Worked variants of a minibinder against an Rrf2 family transcriptional regulator

The target is an Rrf2 family transcriptional regulator from Vibrionaceae, and the binder is a minibinder of 63 residues.

Target sequence: MNIDFAIGLHIVGFLTSNDGELVSSNVLAASFGTSPVVLRRVLVRLNQSGLVDTKRGANGGSRLARPASNINLREVYEAASQNIELFARHPAGTEPISNILGNYINEFYLEAENSLLTHLESISVADMDAAVRPKIMEALNCNPN

Starting binder, the first parent sequence: MTPEEIHLEAAAEVYAEFERKYEEAEARGELTPATEARLYRNKDINMLRAQSDYVQGQRELRQ

The predicted pose of the binder on its target:
């Protein structure tokens, strides 16, 4: 799984929890245990795709640009990963057998990728939040300090 | 302290405790797949708690 997609999901999930308030990049980086550089790369991509609003400066931060119910997980995947193919394509070679195998593998990858993307499109960020929040609360209750 | 400052300290402590326990297990030759999974799970739970506290702290500031 692409690490940038996972970071993207964590960002939009946490922003959903924050009631539309700006969340600083420092809080996001600390929450996910990622470097500020990697985090900022994904934030820029989410902003460029219209999923996140970002305000620069000391009092800045990020929030969802649209309601969580209006953003689906395919949008997050495509933005965070910059539409990088889920599977590396088998390179074309000069050998006929290598090209035949490569074409077969690439068709298999396209079919699998399309199935995943269709599934992600059916799930909103709000759906994800509603699905995970009770499980988070249960985990916290079953593991008291 | 602000909710952000509290969160940054809490998150740092979660990762420091995780690193300490991971290194201890490794040094004792006790870093089995089961032990490693438990250490990651505990870190994740503690981080979820820190995140929940941050959100609650921000809500209280607005009241």
């Amino acid at each position: 799984m692409n690490i940038d997609f996972a970071i993207g999901l964590h960002i939009v999930g946490f922003l959903t929890s924050n009631d539309g308030e700006l969340v600083s990049s420092n809080v996001l980086a600390a929450s996910f245990g990622t470097s500020p550089v990697v985090l900022r790369r994904v934030l820029v991509r989410l902003n460029q795709s219209g999923l996140v609003d970002t305000k620069r400066g000391a009092n800045g931060g990020s929030r969802l640009a649209r309601p969580a119910s209006n953003i689906n997980l395919r949008e997050v995947y495509e933005a965070a990963s910059q539409n990088i193919e889920l599977f590396a394509r088998h390179p074309a070679g000069t050998e006929p057998i290598s090209n035949i195998l490569g074409n077969y593998i690439n068709e298999f990858y396209l079919e699998a990728e399309n199935s995943l993307l269709t599934h992600l499109e059916s799930i909103s960020v709000a759906d994800m939040d509603a699905a995970v929040r009770p499980k988070i609360m249960e985990a916290l209750n079953c593991n008291p300090n | 302290m602000t909710p952000e400052e509290i969160h940054l300290e809490a998150a740092a402590e979660v990762y420091a405790e995780f690193e300490r326990k991971y290194e201890e297990a490794e040094a004792r030759g006790e870093l089995t797949p089961a032990t490693e999974a438990r250490l990651y799970r505990n870190k994740d739970i503690n981080m979820l708690r820190a995140q929940s506290d941050y959100v609650q702290g921000q809500r209280e500031l607005r009241q």

The structures and the outcomes here are all computed; nobody has measured binding for any of these variants.

1. In the parent sequence, Glu4 on helix 1 of the binder hydrogen-bonds to the target's Ser24 and packs against its Val27. His7, on the same helix, also packs against Val27 and hydrogen-bonds to Ser31. If you tried Glu4 to Tyr together with His7 to Met in the binder, what outcome for predicted binding would you anticipate? A decline, and a large one. The parent sequence stays as it is. The model finds no placement it can trust for either new side chain, so no new contacts can be read. Losing the acidic group of Glu4 may contribute, but the pair cannot be separated here.

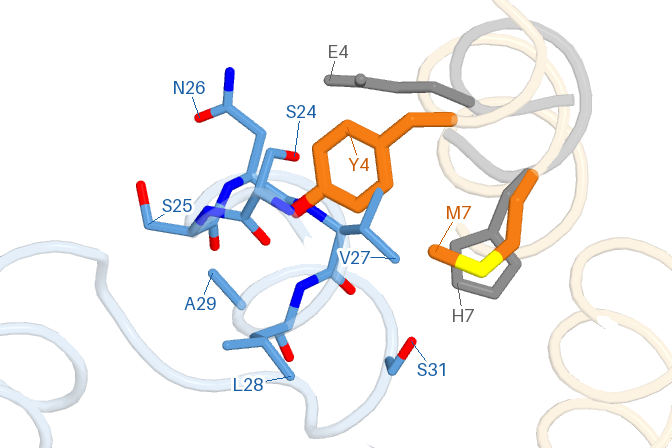
Close-up of Glu4 to Tyr and His7 to Met laid onto the earlier design's pose, with the old side chains gray, the new ones orange and target residues including Ser24, Val27 and Ser31 blue. Throughout, dashed lines are the polar contacts of just the one model drawn; a bond that most other predictions lack is treated as absent in the text.

2. Tyr54 sits on helix 2 of the binder and packs against the target's Phe14 and Val27. Pick the right word for the predicted binding of the Tyr54 to Val variant: stronger or weaker? Weaker, by a wide margin, and the mutation is not kept. The modelled position of Val54 is too uncertain to assign it contacts. Valine is smaller than tyrosine and has no aromatic ring, so it probably covers Phe14 and Val27 less well.

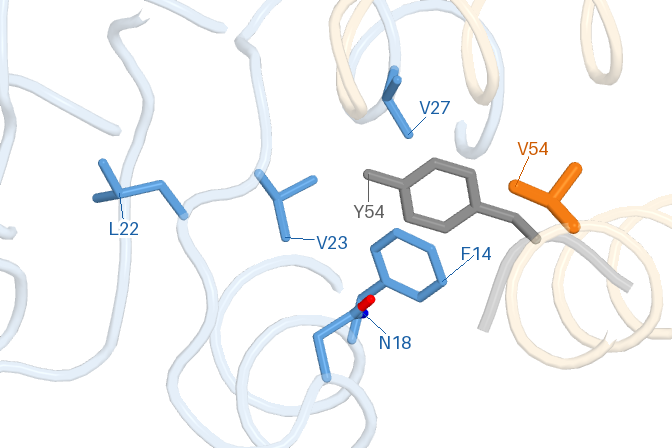
Close-up of Tyr54 to Val laid onto the earlier design's pose, with target residues including Phe14 and Val27.

3. Further along helix 2, the binder's Arg59 forms a salt bridge with the target's Asp19. Is Arg59 to Asn a predicted upgrade over the parent sequence for binding? No, it's a downgrade, plain though not among the largest, and Arg59 stays. Asn59 holds no lasting contact with the target. Asparagine is neutral, so it cannot replace the charge pairing with Asp19, which likely accounts for the loss.

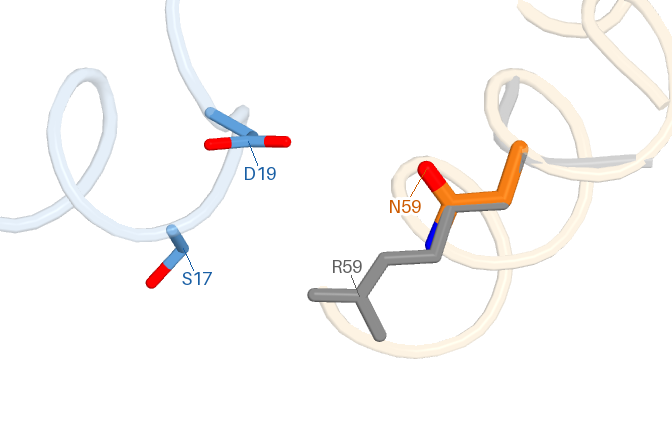
Close-up of Arg59 to Asn, with the target's Ser17 and Asp19.

4. The next variant joins Tyr54 to Trp with Arg59 to Leu. As before, Tyr54 packs against the target's Phe14 and Val27, and Arg59 pairs with Asp19. I'm deciding whether to order this variant. Is it predicted to bind the target better or worse than the parent sequence? Much worse, so neither mutation is carried forward. Neither new side chain is placed reliably in the model. Leucine has no charge to offer Asp19, which may explain part of the drop; how well tryptophan alone would do at position 54 remains open.

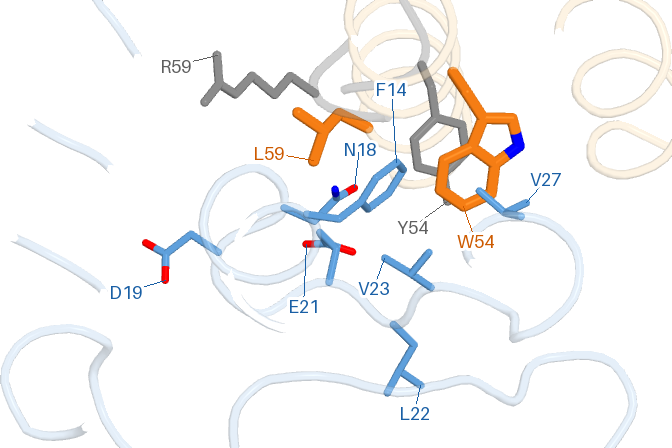
Close-up of Tyr54 to Trp and Arg59 to Leu, with target residues including Phe14, Asp19 and Val27.

5. Val14, on helix 1 of the binder, has no lasting contact with the target, and Ser52, on helix 2, only grazes the target's Leu140. Are Val14 to Ile and Ser52 to His, made together, tolerated without loss of predicted affinity? Yes, and predicted affinity even improves. Both mutations are kept, and this variant becomes the parent sequence. Ile14 still makes no lasting contact, while His52 packs against Met137 and Leu140. Histidine is larger than serine and can cover more of that surface, a likely reason for the gain, although the two mutations are never tested apart.

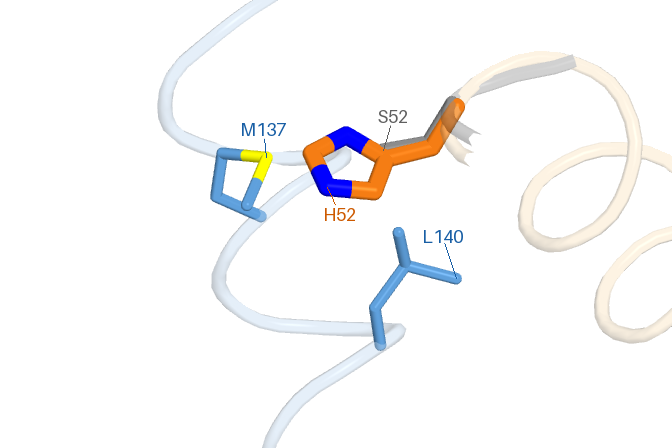
Close-up of Ser52 to His, with the target's Met137 and Leu140.

6. In the new parent sequence, the binder's Ala11 on helix 1 packs against the target's Ala30, and Met47 on helix 2 packs against Ser31. If you tried Ala11 to Val with Met47 to Phe, what outcome for predicted binding would you anticipate? A decline, again a large one, and the parent sequence is unchanged. Val11 keeps its packing on Ala30, but Phe47 has only slight contact with Ala30 and Ser31. Elsewhere, the binder's Arg49 loses a hydrogen bond to the backbone of Leu140. Phenylalanine's rigid ring may suit this spot less well than methionine's flexible chain, but the pair leaves that unproven.

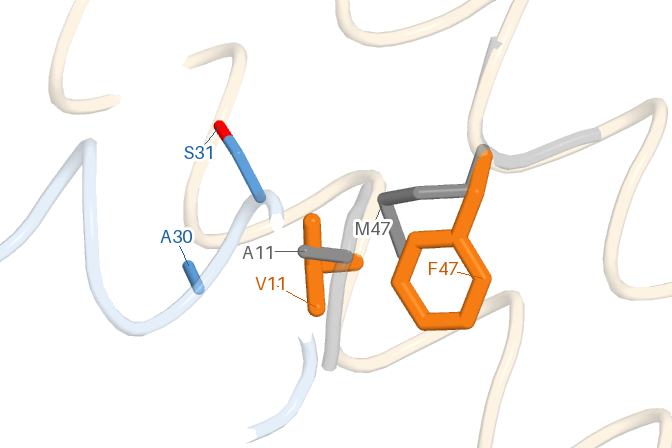
Close-up of Met47 to Phe and Ala11 to Val, with the target's Ala30 and Ser31.

7. His7 packs against the target's Val27 and hydrogen-bonds to Ser31, while Ala11, one turn along the same binder helix, packs against Ala30. Pick the right word for the predicted binding of the variant with His7 to Leu and Ala11 to Trp: stronger or weaker? Much weaker; both mutations are dropped. Trp11 does gain packing on Phe14, Val27, Ala30 and Ser31, and the binder's Leu8 and Asn42 pick up new neighbors. But Leu7 has only a light touch on Val27, Tyr15 loses its packing and its hydrogen bond at Gly33, and Ile45 leaves Asn143. The bulk of tryptophan may be what disturbs the surroundings.

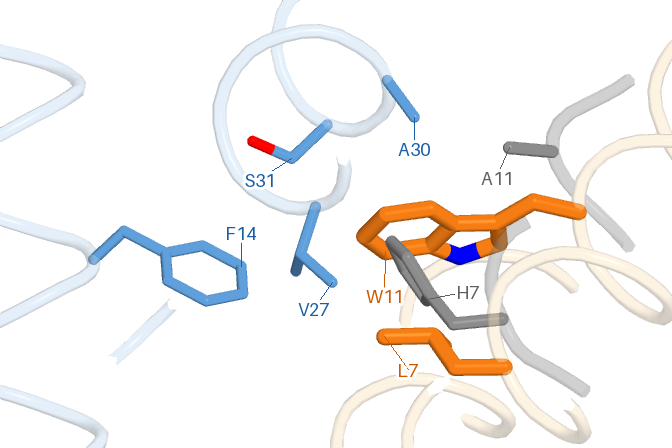
Close-up of Ala11 to Trp and His7 to Leu, with the target's Phe14, Val27, Ala30 and Ser31.

8. Glu4, near the start of helix 1 of the binder, hydrogen-bonds to the target's Ser24 and packs against Val27. Is Glu4 to Ala a predicted upgrade over the parent sequence for binding? No, it's a downgrade, a clear one, and Glu4 remains. Ala4 keeps only a faint contact with Val27. Its small side chain has no polar group to hydrogen-bond with Ser24, and that is the likely cost.

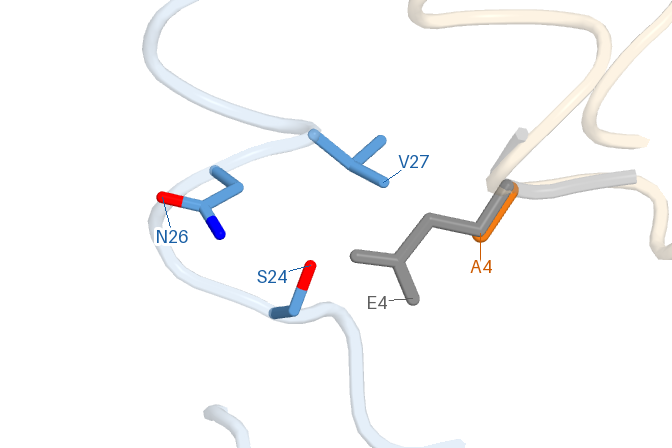
Close-up of Glu4 to Ala, with the target's Ser24, Asn26 and Val27.

9. Gln58, on helix 2 of the binder, has no lasting contact with the target. I'm deciding whether to order the Gln58 to Arg variant. Is it predicted to bind better or worse than the parent sequence? Better. The mutation is kept, and the parent sequence now carries Ile14, His52 and Arg58. Arg58 packs against the target's Glu21, forms a salt bridge with it, and hydrogen-bonds to the backbone of Leu22. A positive charge facing an acidic residue is the probable source of the gain.

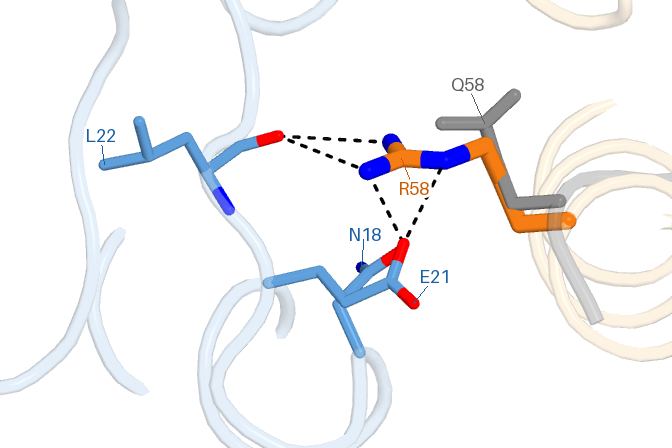
Close-up of Gln58 to Arg, with the target's Asn18, Glu21 and Leu22.

10. The binder's His7 packs against the target's Val27 and hydrogen-bonds to Ser31; its Met47 also packs against Ser31, from helix 2. Are His7 to Lys and Met47 to Glu, made together, tolerated without loss of predicted affinity? No, much of it is lost, and the parent sequence stands. The model gives neither new side chain a dependable position. Glutamate puts a charge where methionine offered a nonpolar surface, which may be unfavorable, but the share of each mutation is unknown.

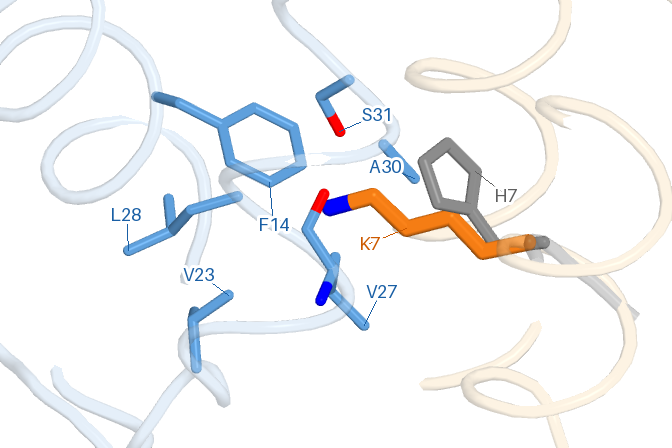
Close-up of His7 to Lys laid onto the earlier design's pose, with target residues including Phe14, Val27 and Ser31.

11. On helix 2 of the binder, Gln51 packs against the target's Phe14 and Ser31 and hydrogen-bonds to the backbone of Ser31, while Tyr54 packs against Phe14 and Val27. If you tried Gln51 to Val with Tyr54 to Ser, what outcome for predicted binding would you anticipate? A steep decline, so both original residues stay. The contacts of Val51 and Ser54 cannot be read with any assurance. Valine's side chain cannot hydrogen-bond and serine has no ring to lay on Phe14, so both changes plausibly hurt.

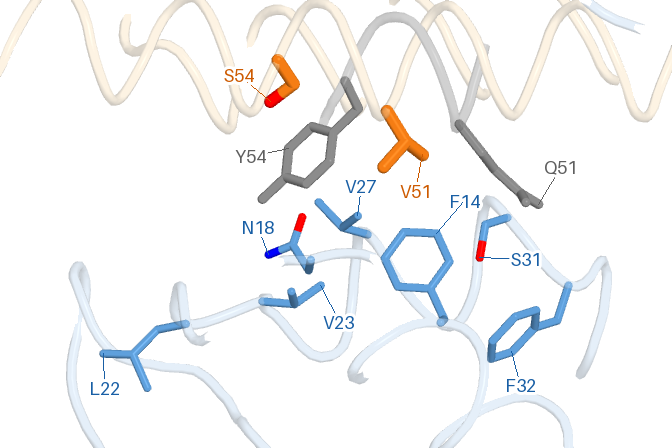
Close-up of Gln51 to Val and Tyr54 to Ser, with target residues including Phe14, Val27 and Ser31.

12. Arg59 to Asn returns, now in a parent sequence where the binder's Arg59 hydrogen-bonds to the backbone of the target's Ser17 as well as pairing with Asp19. Pick the right word for this variant's predicted binding: stronger or weaker? Weaker, by a plain margin, and Arg59 is retained. Asn59 makes no lasting contact, and the binder's Val55 loses its packing on Ser17. As in the earlier background, the missing positive charge is the likely reason; Arg58 next door does not make up for it.

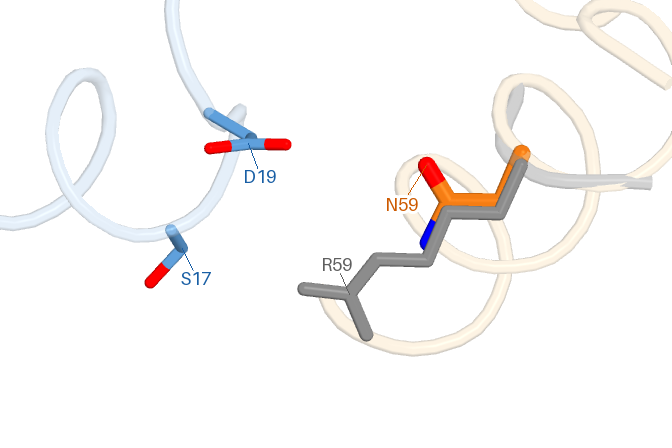
Close-up of Arg59 to Asn in the later parent sequence, with the target's Ser17 and Asp19.

13. His7 of the binder touches the target's Val27 and Ser31 as before, and Leu48, on helix 2, packs against Ile136. Is the variant with His7 to Arg and Leu48 to Val a predicted upgrade over the parent sequence? No, it's a downgrade, and a severe one; neither mutation is adopted. Neither Arg7 nor Val48 has a trustworthy modelled position. Valine is smaller than leucine and may cover Ile136 less fully, but the result cannot be divided between the two.

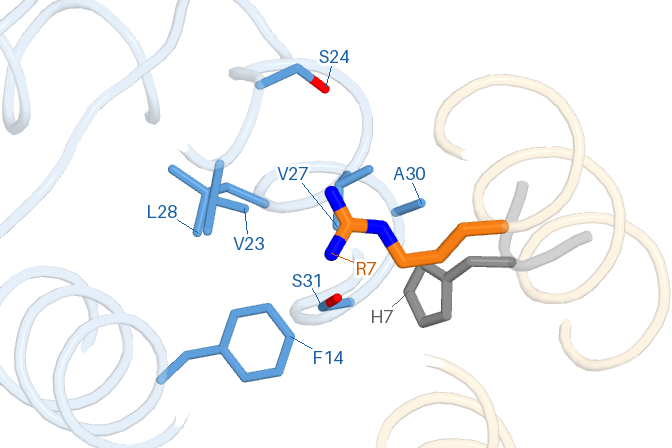
Close-up of His7 to Arg laid onto the earlier design's pose, with target residues including Val27, Ala30 and Ser31.

14. Gln51 of the binder packs against the target's Phe14 and Ser31 and hydrogen-bonds to the backbone of Ser31. I'm deciding whether to order the Gln51 to Thr variant. Is it predicted to bind better or worse than the parent sequence? Far worse, so Gln51 stays. Thr51 still packs against Phe14 but loses Ser31 entirely, and a new contact between the binder's Leu8 and Val27 does not compensate. Threonine is polar but shorter than glutamine, so it probably cannot reach as far.

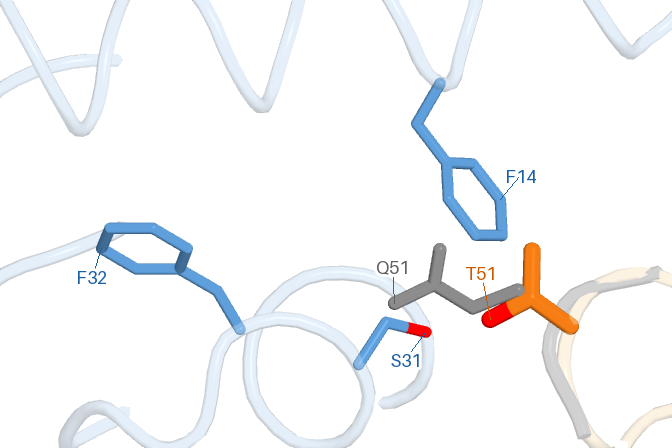
Close-up of Gln51 to Thr, with the target's Phe14, Ser31 and Phe32.

15. Tyr15, on helix 1 of the binder, packs against the target's Gly33 and hydrogen-bonds to its backbone, and Gln51 holds Phe14 and Ser31 as described. Are Tyr15 to Leu and Gln51 to Val, made together, tolerated without loss of predicted affinity? No, affinity is predicted to fall, and the parent sequence is kept. Leu15 has no lasting contact, Val51 keeps only Phe14, and the binder's Arg49 loses its packing on Pro144. Neither new side chain can hydrogen-bond, a likely factor. The contacts do not explain why this pair fares less badly than Gln51 to Thr alone.

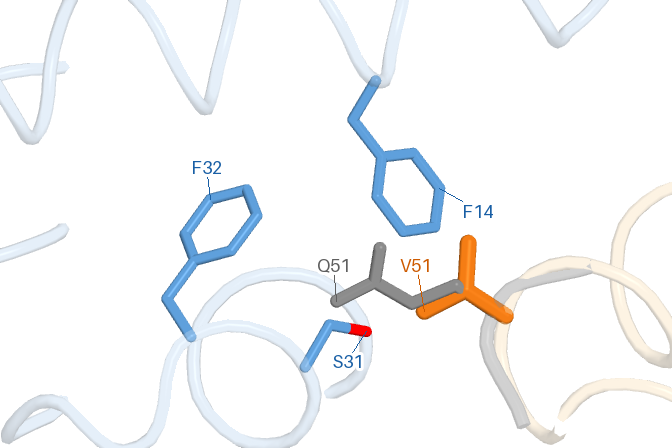
Close-up of Gln51 to Val, with the target's Phe14, Ser31 and Phe32.

16. His7 of the binder packs against the target's Val27 and hydrogen-bonds to Ser31. If you tried His7 to Phe, what outcome for predicted binding would you anticipate? Essentially no change, so the parent sequence is kept. Phe7 packs against Val27, Ala30 and Ser31, and the binder's Leu8 gains Val27. In exchange, the hydrogen bond to Ser31 goes, Ala11 loses Ala30, and Val55 loses Ser17. The added aromatic packing probably offsets what is lost.

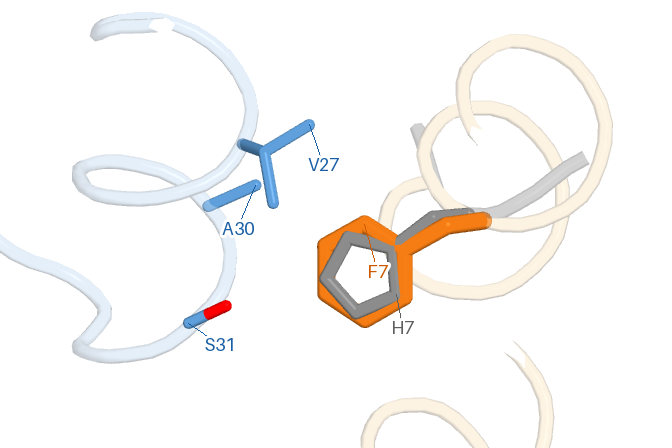
Close-up of His7 to Phe, with the target's Val27, Ala30 and Ser31.

The best design overall is the parent sequence that stands after these variants, with Val14 to Ile, Ser52 to His and Gln58 to Arg. It is predicted to bind far better than the starting binder.

Final binder: MTPEEIHLEAAAEIYAEFERKYEEAEARGELTPATEARLYRNKDINMLRAQHDYVQGRRELRQ

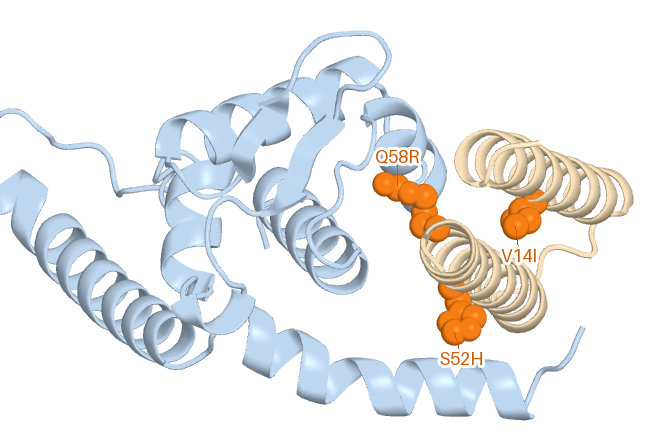
The whole final complex, with the target pale blue, the binder pale orange and the side chains that differ from the start shown as orange spheres.

What does this target want from a binder? The predictions favor positive charge at the end of helix 2, facing the target's acidic Asp19 and Glu21. Arginine at 58 helps, arginine at 59 is costly to replace with asparagine, and Arg62, never varied, pairs with both acids in the model. In the middle of that helix, position 54 favors tyrosine over valine against Phe14 and Val27; tryptophan and serine also fare badly there, but only alongside other mutations. Position 51 favors glutamine, long and polar enough to hold both Phe14 and the backbone of Ser31. Histidine at 52 appears to suit Met137 and Leu140, though it arrives with Ile14.

On helix 1, position 4 favors glutamate, which hydrogen-bonds to Ser24. Position 7 accepts histidine or phenylalanine about equally; methionine, leucine, lysine and arginine appear only in losing pairs, so each remains in doubt. The same caution covers replacements at 11, 15, 47 and 48, where keeping alanine, tyrosine, methionine and leucine is the safer choice. Avoid giving up the charge at 59, shortening 51 or shrinking 54, and do not count new contacts alone as progress: Trp11 gains several in a variant that is predicted to bind much worse.